The target is AlpA, annotated as a prophage CP4-57 regulatory protein, from Hyphomicrobiales; the sequence used may be just one domain of it. The binding site spans helical surfaces, neighboring loops and the C-terminal tail. The binder is a nanobody, and both chains are numbered sequentially, with no antibody scheme. All structures and binding effects here are computed, not measured, and may be mistaken.

Target sequence: MTKTTTRPQDSLIENPIFLTRQDLRDLGIRVSASTLIRWQNAGRFPKAVRLGGCSLAWPRDEVMQWCEDRIEEAQHFKYADF

Starting nanobody: QVQLQESGGGLVAAGGSLRLSCAASGNTSSIHATGWYRQAPGKERELVASIMILGKTKYADSVKGRFTISRDNAKNTVYLAMASLKPEDTAVYYCAAPALRVDDDDDYYATVDIYWGQGTQVTVSS

Folding the sequences together gives this model.
Amino acid sequence: MTKTTTRPQDSLIENPIFLTRQDLRDLGIRVSASTLIRWQNAGRFPKAVRLGGCSLAWPRDEVMQWCEDRIEEAQHFKYADF
Amino acid sequence: QVQLQESGGGLVAAGGSLRLSCAASGNTSSIHATGWYRQAPGKERELVASIMILGKTKYADSVKGRFTISRDNAKNTVYLAMASLKPEDTAVYYCAAPALRVDDDDDYYATVDIYWGQGTQVTVSS
């Protein structure tokens, strides 16, 4: 029996701790793999880890924070506090 | 691709309470924040409150302590609980949701598309 009734984005137990490349696209991050590598090397995007030696994955909380930072940057000019 | 539907507005006496709802549908996974704005007659639209998907909130100074923004992710709905309402809170209230769009064009800065609801009238009688 699960112990949690949390929303999909609010529970580490019911939400993946790591995101796939497709998850990034669903969040609105639709850049190529080469762009992601360039951003990671520049310290401008969370670094991927390799799961099981095969698949790249991104820490969910770091990606979500990156998204929020971009939203705040984009809104400062017209609605200041959005 | 994203639709926002406000509800819960109406007429209320000063000192009363209302709860506004903003339900989102469509491609909601790209939405990382939701905010409530208001526009009184003859005035510019102003931010009232906002909530980020990770829970960070902001409030206009004029509503701090009286309004509370919250999110129910299971329903894709953001609420604005308004208490101790004053006549100066009378306005059309709009919800807005910035959606992140970052494409592969060498521009590091993200594009943010803002989706707006149709607005709901709140009238506070003295």

Each mutant is compared with the parent sequence, the best design up to that point. Edits always refer to the nanobody.

## Position 54

What does L54K do? It is predicted to be neutral. Leu54 in CDR2 lies against the target's Met64 and Glu68, with a backbone hydrogen bond to the latter. Lysine keeps Met64 and trades Glu68 for a hydrogen bond to Gln65, apparently an even exchange. The parent sequence stays.

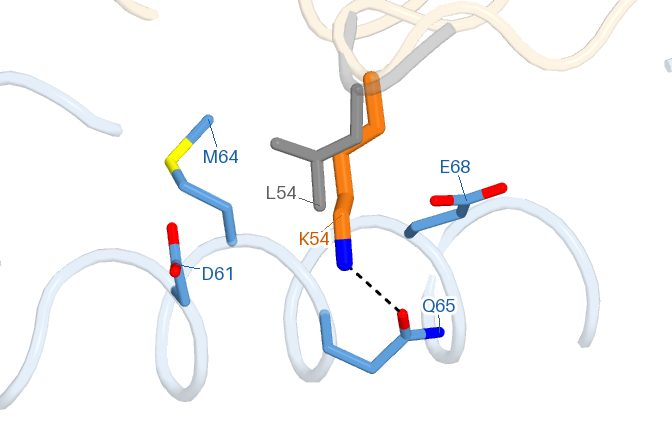
L54K beside the target's Asp61, Met64, Gln65 and Glu68, with the old side chain gray, the new one orange and target residues blue. Each close-up shows one of several predicted models, with close polar atoms joined by dashes; the discussion ignores those that don't recur across predictions.

## Positions 29 and 102

How does S29T+V102P fare? The pair is predicted to be neutral and is not kept. Threonine preserves the CDR1 serine's hydrogen bond to the backbone of target Asp26. In CDR3, proline, which has no amide hydrogen, loses valine's backbone bonds to target Gly28 and Arg30 and its contact with Trp66. It still meets Trp39 and adds Val31, which may compensate.

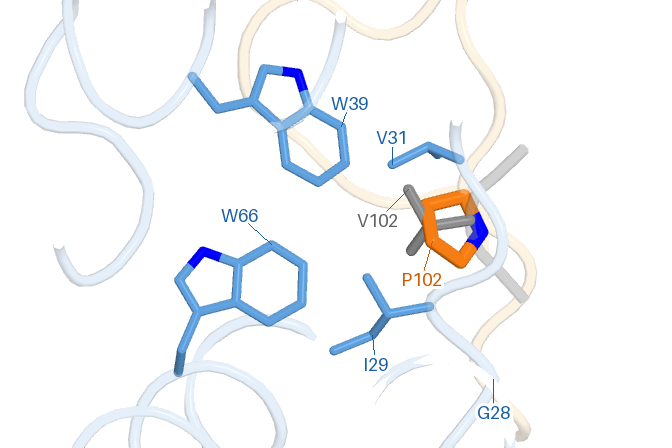
V102P with the target's Gly28, Ile29, Val31, Trp39 and Trp66.

## Positions 54 and 98

What about L54K+P98V? The prediction is again neutral, so the parent sequence stands. This time Lys54 holds only the target's Met64. In CDR3, valine retains proline's contact with target Ile71 but loses Phe82, which suggests that this tail contact matters little.

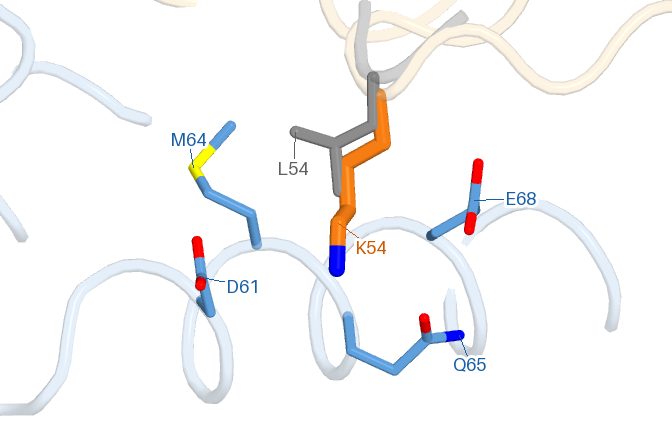
L54K near the target's Asp61, Met64, Gln65 and Glu68.

## Positions 52 and 103

Does M52F+D103K change the picture? It is predicted to be beneficial and becomes the parent sequence. Phe52 in CDR2 keeps methionine's contacts with target Glu68 and Glu72 and adds Ile71. Lys103 in CDR3 gives up aspartate's salt bridge to target Arg30 and only grazes Val31. A broad ring covering more of the helix is a plausible cause, but neither edit is tested alone.

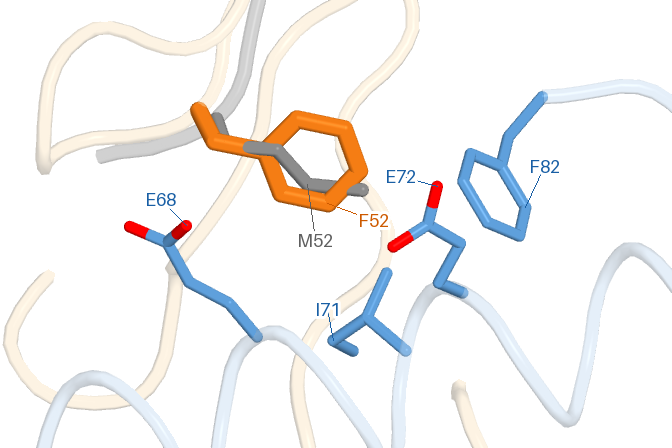
M52F with the target's Glu68, Ile71, Glu72 and Phe82.

## Positions 104, 106 and 108

How does CDR3 respond to D104G+D106H+Y108M? The net effect is predicted to be neutral, and the edits are dropped. Glycine loses Asp104's hydrogen bonds to target Ser32 and Thr35. His106 engages the target's Arg38 and Arg44 more closely than aspartate did, while Met108 keeps tyrosine's Trp39 and Arg44 contacts and swaps Arg70 for Trp66. The nanobody's Asp105 now bonds to target Thr35 and Arg38, perhaps covering the loss.

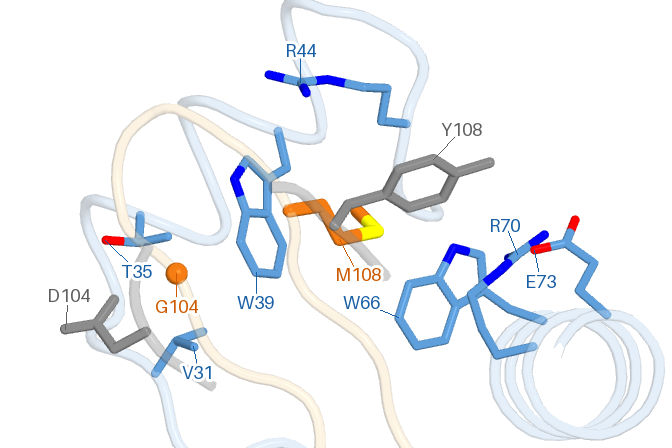
Y108M and D104G amid the target's Val31, Thr35, Trp39, Arg44, Trp66, Arg70 and Glu73.

## Positions 33, 56 and 105

What follows from A33F+K56N+D105E? This mutant is predicted to be deleterious and is discarded. Its placement is too uncertain to read new contacts. In the parent sequence, Ala33 in CDR1 skims target Ile71, Lys56 in CDR2 forms a salt bridge with Glu72, and Asp105 is peripheral. Crowding by the ring or loss of the charge pair could be responsible.

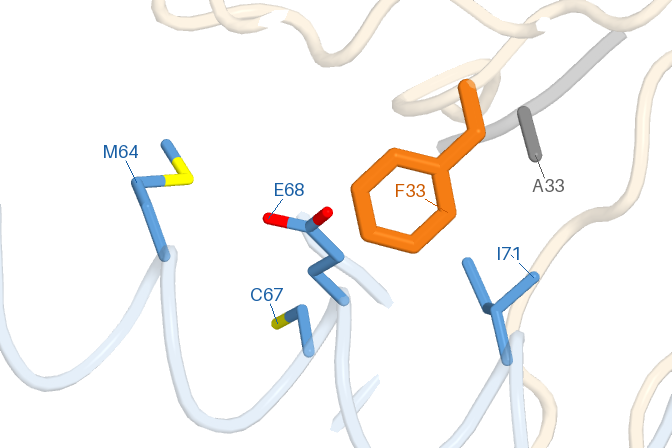
A33F with the target's Met64, Cys67, Glu68 and Ile71.

## Position 114

Does I114T matter? It is predicted to be neutral and is left behind. Ile114, late in CDR3, only brushes the target's Phe82, and threonine makes no lasting contact, so there seems little to lose.

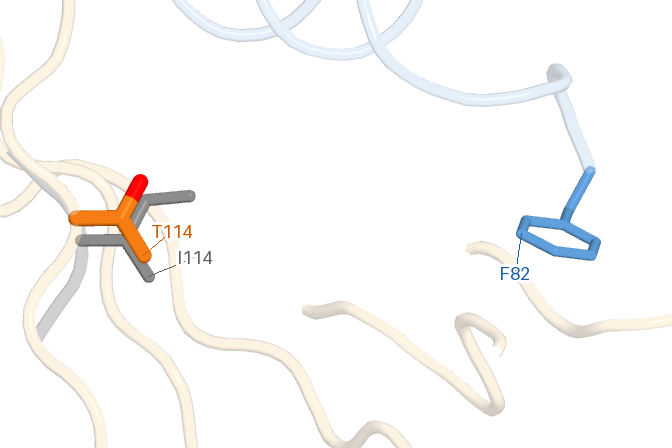
I114T and the target's Phe82.

## Position 98

What happens with P98H? The edit is predicted to be strongly beneficial and joins the parent sequence. Histidine keeps proline's contact with target Ile71 and adds a hydrogen bond to Gln75. The nanobody's Ser50 also bonds to Gln75, and its framework Leu47 settles against Gln75 and Phe77. A ring that can both pack and hydrogen-bond seems to suit this spot, where the earlier valine offered only packing.

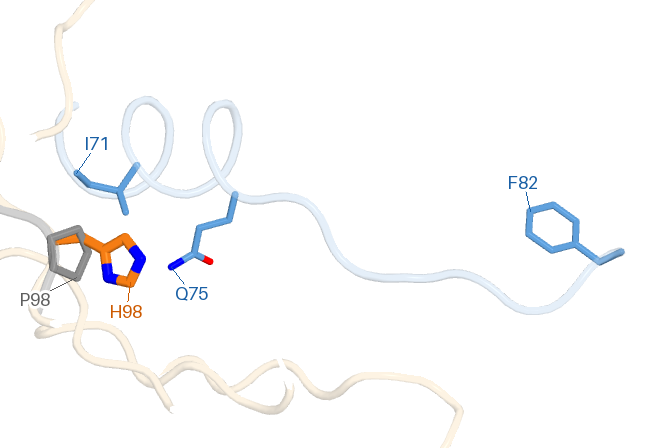
P98H with the target's Ile71, Gln75 and Phe82.

## Positions 52 and 107

What is the effect of F52H+D107W? The prediction is strongly deleterious, with no reliable binding geometry, and the parent sequence remains. The edits replace the phenyl ring lying across target Glu68, Ile71 and Glu72 with a smaller, polar one, and remove Asp107's salt bridge to target Arg38. Either could contribute.

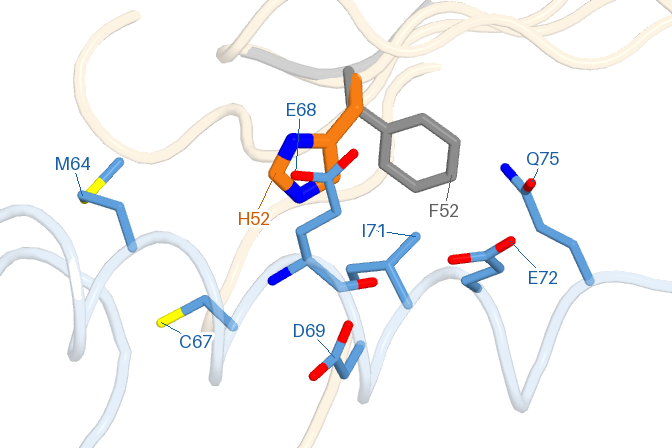
F52H, overlaid on the earlier design's pose, with the target's Met64, Glu68, Ile71, Glu72 and their neighbors.

## Position 102

What does V102I do? It is predicted to be neutral and is not adopted here. Like valine, isoleucine makes backbone bonds to target Gly28 and Arg30 and rests against Trp39 and Trp66. The extra carbon appears to fit without adding much.

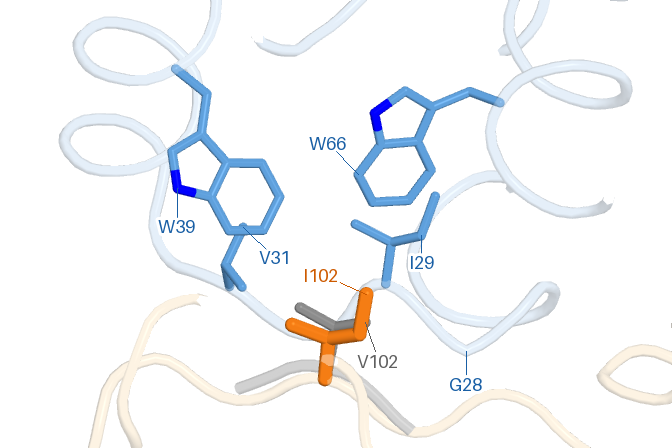
V102I with the target's Gly28, Ile29, Val31, Trp39 and Trp66.

## Positions 33 and 107

How does A33H+D107E compare? It is predicted to be deleterious and is set aside. His33 reaches further than alanine, contacting target Ile71 and hydrogen-bonding to Gln75, but the nanobody's Leu47 and Ser50 lose Gln75. Glu107 keeps the negative charge yet drops the salt bridge to target Arg38. The new bond may simply displace existing ones.

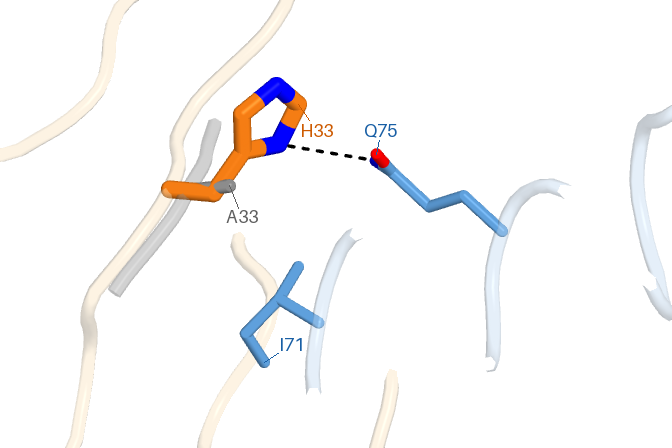
A33H beside the target's Ile71 and Gln75.

## Positions 52 and 104

What about F52Y+D104R? This pair is predicted to be strongly deleterious, leaving the parent sequence unchanged. Tyr52 gains a hydrogen bond to target Gln75 but loses Glu72, and the nanobody's Leu47 and Ser50 again let go of Gln75. Arg104 forfeits aspartate's bonds to target Ser32 and Thr35. The two edits' shares cannot be separated.

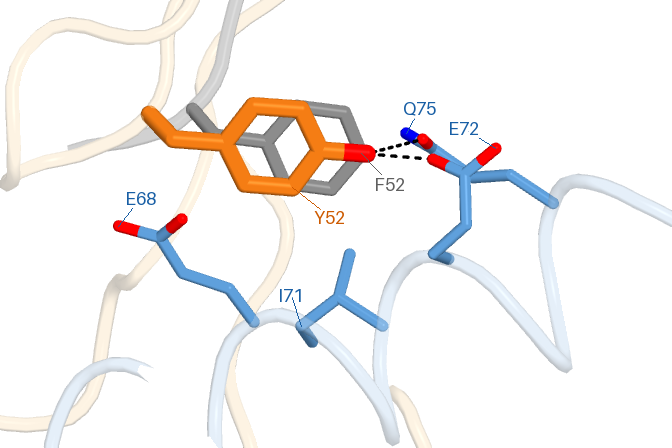
F52Y with the target's Glu68, Ile71, Glu72 and Gln75.

## Position 33

What does A33I do alone? It is predicted to be deleterious and is not retained. Isoleucine meets target Ile71 more fully than alanine, but the nanobody's Leu47 loses Gln75 and Phe77, and its Ser50 loses the Gln75 bond. In this setting, the added bulk seems to disturb neighboring contacts.

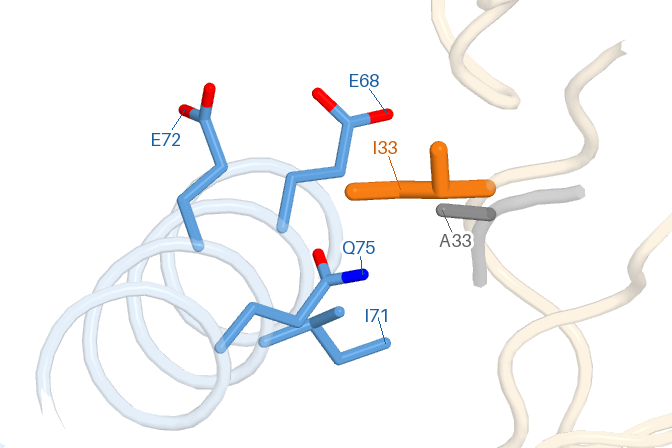
A33I with the target's Glu68, Ile71, Glu72 and Gln75.

## Positions 33, 53 and 102

And A33I+I53T+V102I? The combination is predicted to be beneficial, and all three edits enter the parent sequence. Ile33 now contacts target Phe77 as well as Ile71. Thr53 in CDR2 keeps isoleucine's contact with target Met64 and adds a backbone bond to Glu68, while Ile102 behaves like valine. The nanobody's Leu47 and Ser50 move from target Gln75 to Tyr79, and its Phe52 leaves Ile71. Since neither A33I nor V102I helps alone, the smaller threonine may let Ile33 fit, though I53T is never isolated.

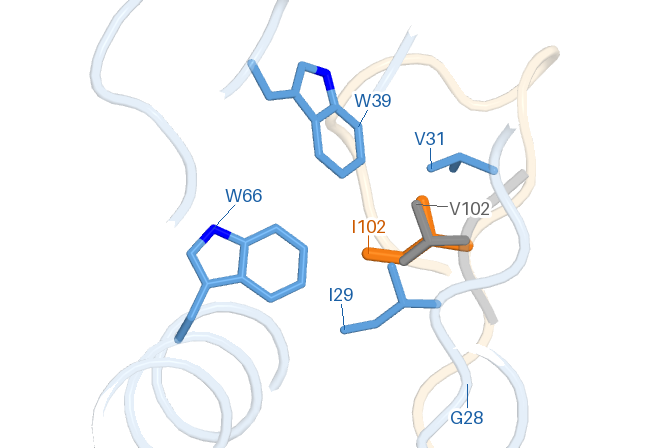
V102I among the target's Gly28, Ile29, Val31, Trp39 and Trp66.

## Positions 103 and 112

What comes of K103D+V112I? A deleterious effect is predicted, and the mutant is dropped. Asp103 restores the salt bridge to target Arg30 that lysine lacks. Ile112 in CDR3 keeps valine's contact with target Ile71 but exchanges Gln75 for Ala74, and the nanobody's Ser50 releases Tyr79. The recovered charge pair apparently cannot offset these changes.

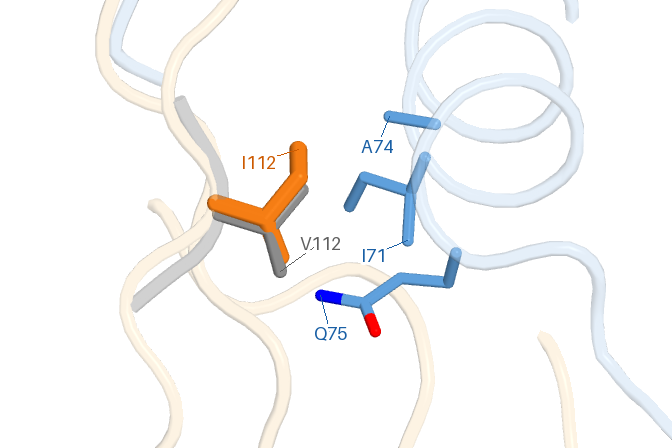
V112I with the target's Ile71, Ala74 and Gln75.

## Positions 52 and 101

How does F52M+R101Y fare? It is predicted to be strongly deleterious and is not carried forward. Methionine still meets target Glu68 and Glu72, and Tyr101 in CDR3, like arginine, only skims Gly28. These local contacts do not explain the drop, although the nanobody's Leu47 and Ser50 both lose target Tyr79.

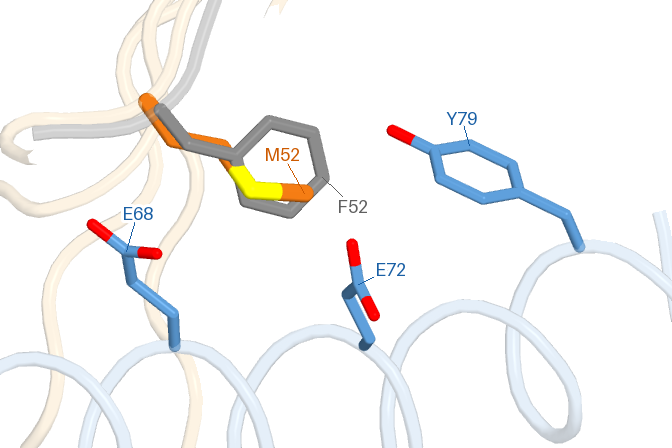
F52M with the target's Glu68, Glu72 and Tyr79.

## Positions 52 and 104 again

What does F52L+D104L bring? The outcome is predicted to be strongly deleterious, so the parent sequence holds. Leu52 keeps target Glu68 but not Glu72, and Leu104 cannot make aspartate's hydrogen bonds to Ser32 and Thr35. The nanobody's Lys56 also loses its salt bridge to target Glu72, and its Ser50 loses Tyr79. Both edited sites may contribute.

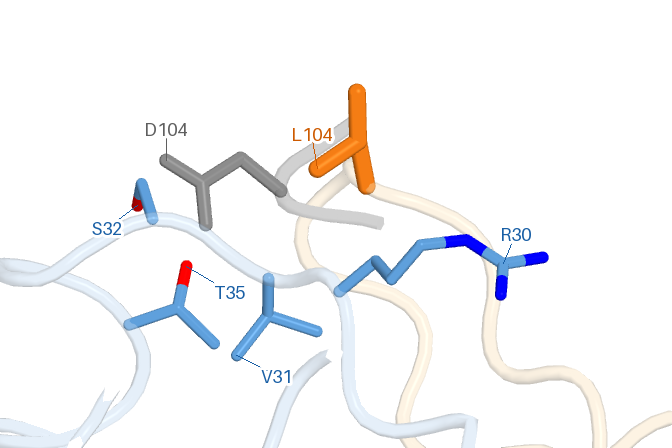
D104L with the target's Arg30, Val31, Ser32 and Thr35.

## Position 112

What does V112I do alone? It is predicted to be deleterious and is rejected. The side chain again shifts from target Gln75 to Ala74 while keeping Ile71. The nanobody's His98 regains a hydrogen bond to Gln75, but its Leu47 and Ser50 lose Tyr79. This edit could therefore account for the K103D+V112I result by itself.

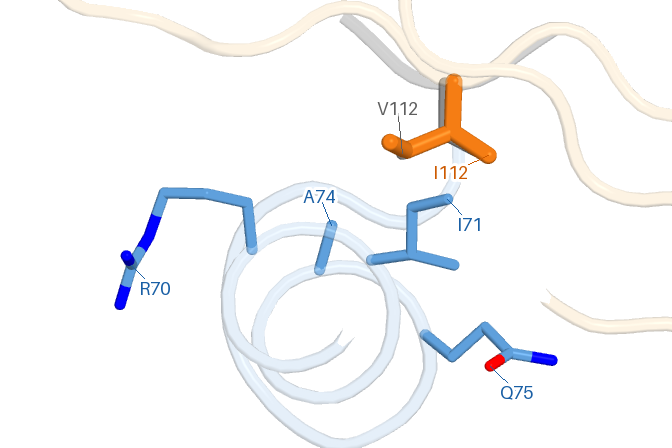
V112I beside the target's Arg70, Ile71, Ala74 and Gln75.

## What the target wants

The best design carries A33I+M52F+I53T+P98H+V102I+D103K. It is predicted to bind far better than the start, with a confidently modelled interface.

Final nanobody: QVQLQESGGGLVAAGGSLRLSCAASGNTSSIHITGWYRQAPGKERELVASIFTLGKTKYADSVKGRFTISRDNAKNTVYLAMASLKPEDTAVYYCAAHALRIKDDDDYYATVDIYWGQGTQVTVSS

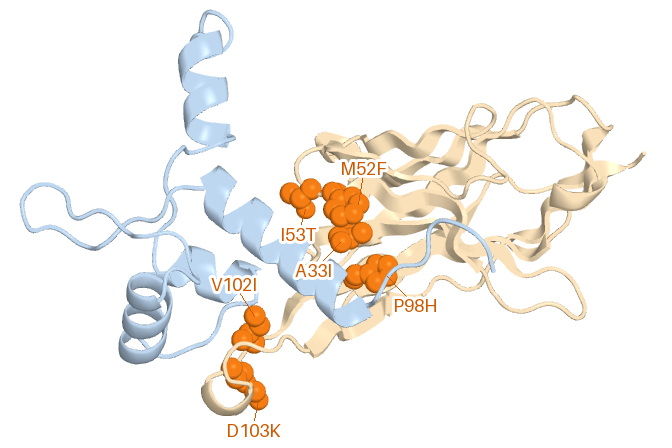
The final complex, with the target pale blue, the nanobody pale orange and side chains that differ from the start as orange spheres.

The predictions favor covering the target helix from Met64 to Gln75 while holding the tail at Phe77 and Tyr79. The clearest gain is histidine at nanobody position 98, against target Ile71, Gln75 and Phe77. Valine is preferred to isoleucine at 112, and isoleucine at 33 is favored only in combination with Thr53 and Ile102. Phenylalanine looks best at 52, beside target Glu68 and Glu72: every mutant replacing it is predicted to be strongly deleterious, though each carries a second edit. Nanobody Lys56 and Lys58 complement the charge of target Glu72.

Elsewhere, the models favor a hydrophobic residue at nanobody position 102 against target Trp39 and Trp66, with Tyr108 alongside. Asp104 suits target Ser32 and Thr35; glycine is tolerated there in one combination, whereas arginine and leucine appear only in poorly faring mutants. Nanobody positions 29, 54 and 114 accept the substitutions tried, and the salt bridge to target Arg30 seems dispensable.

Above all, the predictions argue against edits that pull nanobody Leu47 and Ser50 off target Gln75 or Tyr79 without giving them a new partner, even when the edited residue gains a contact of its own.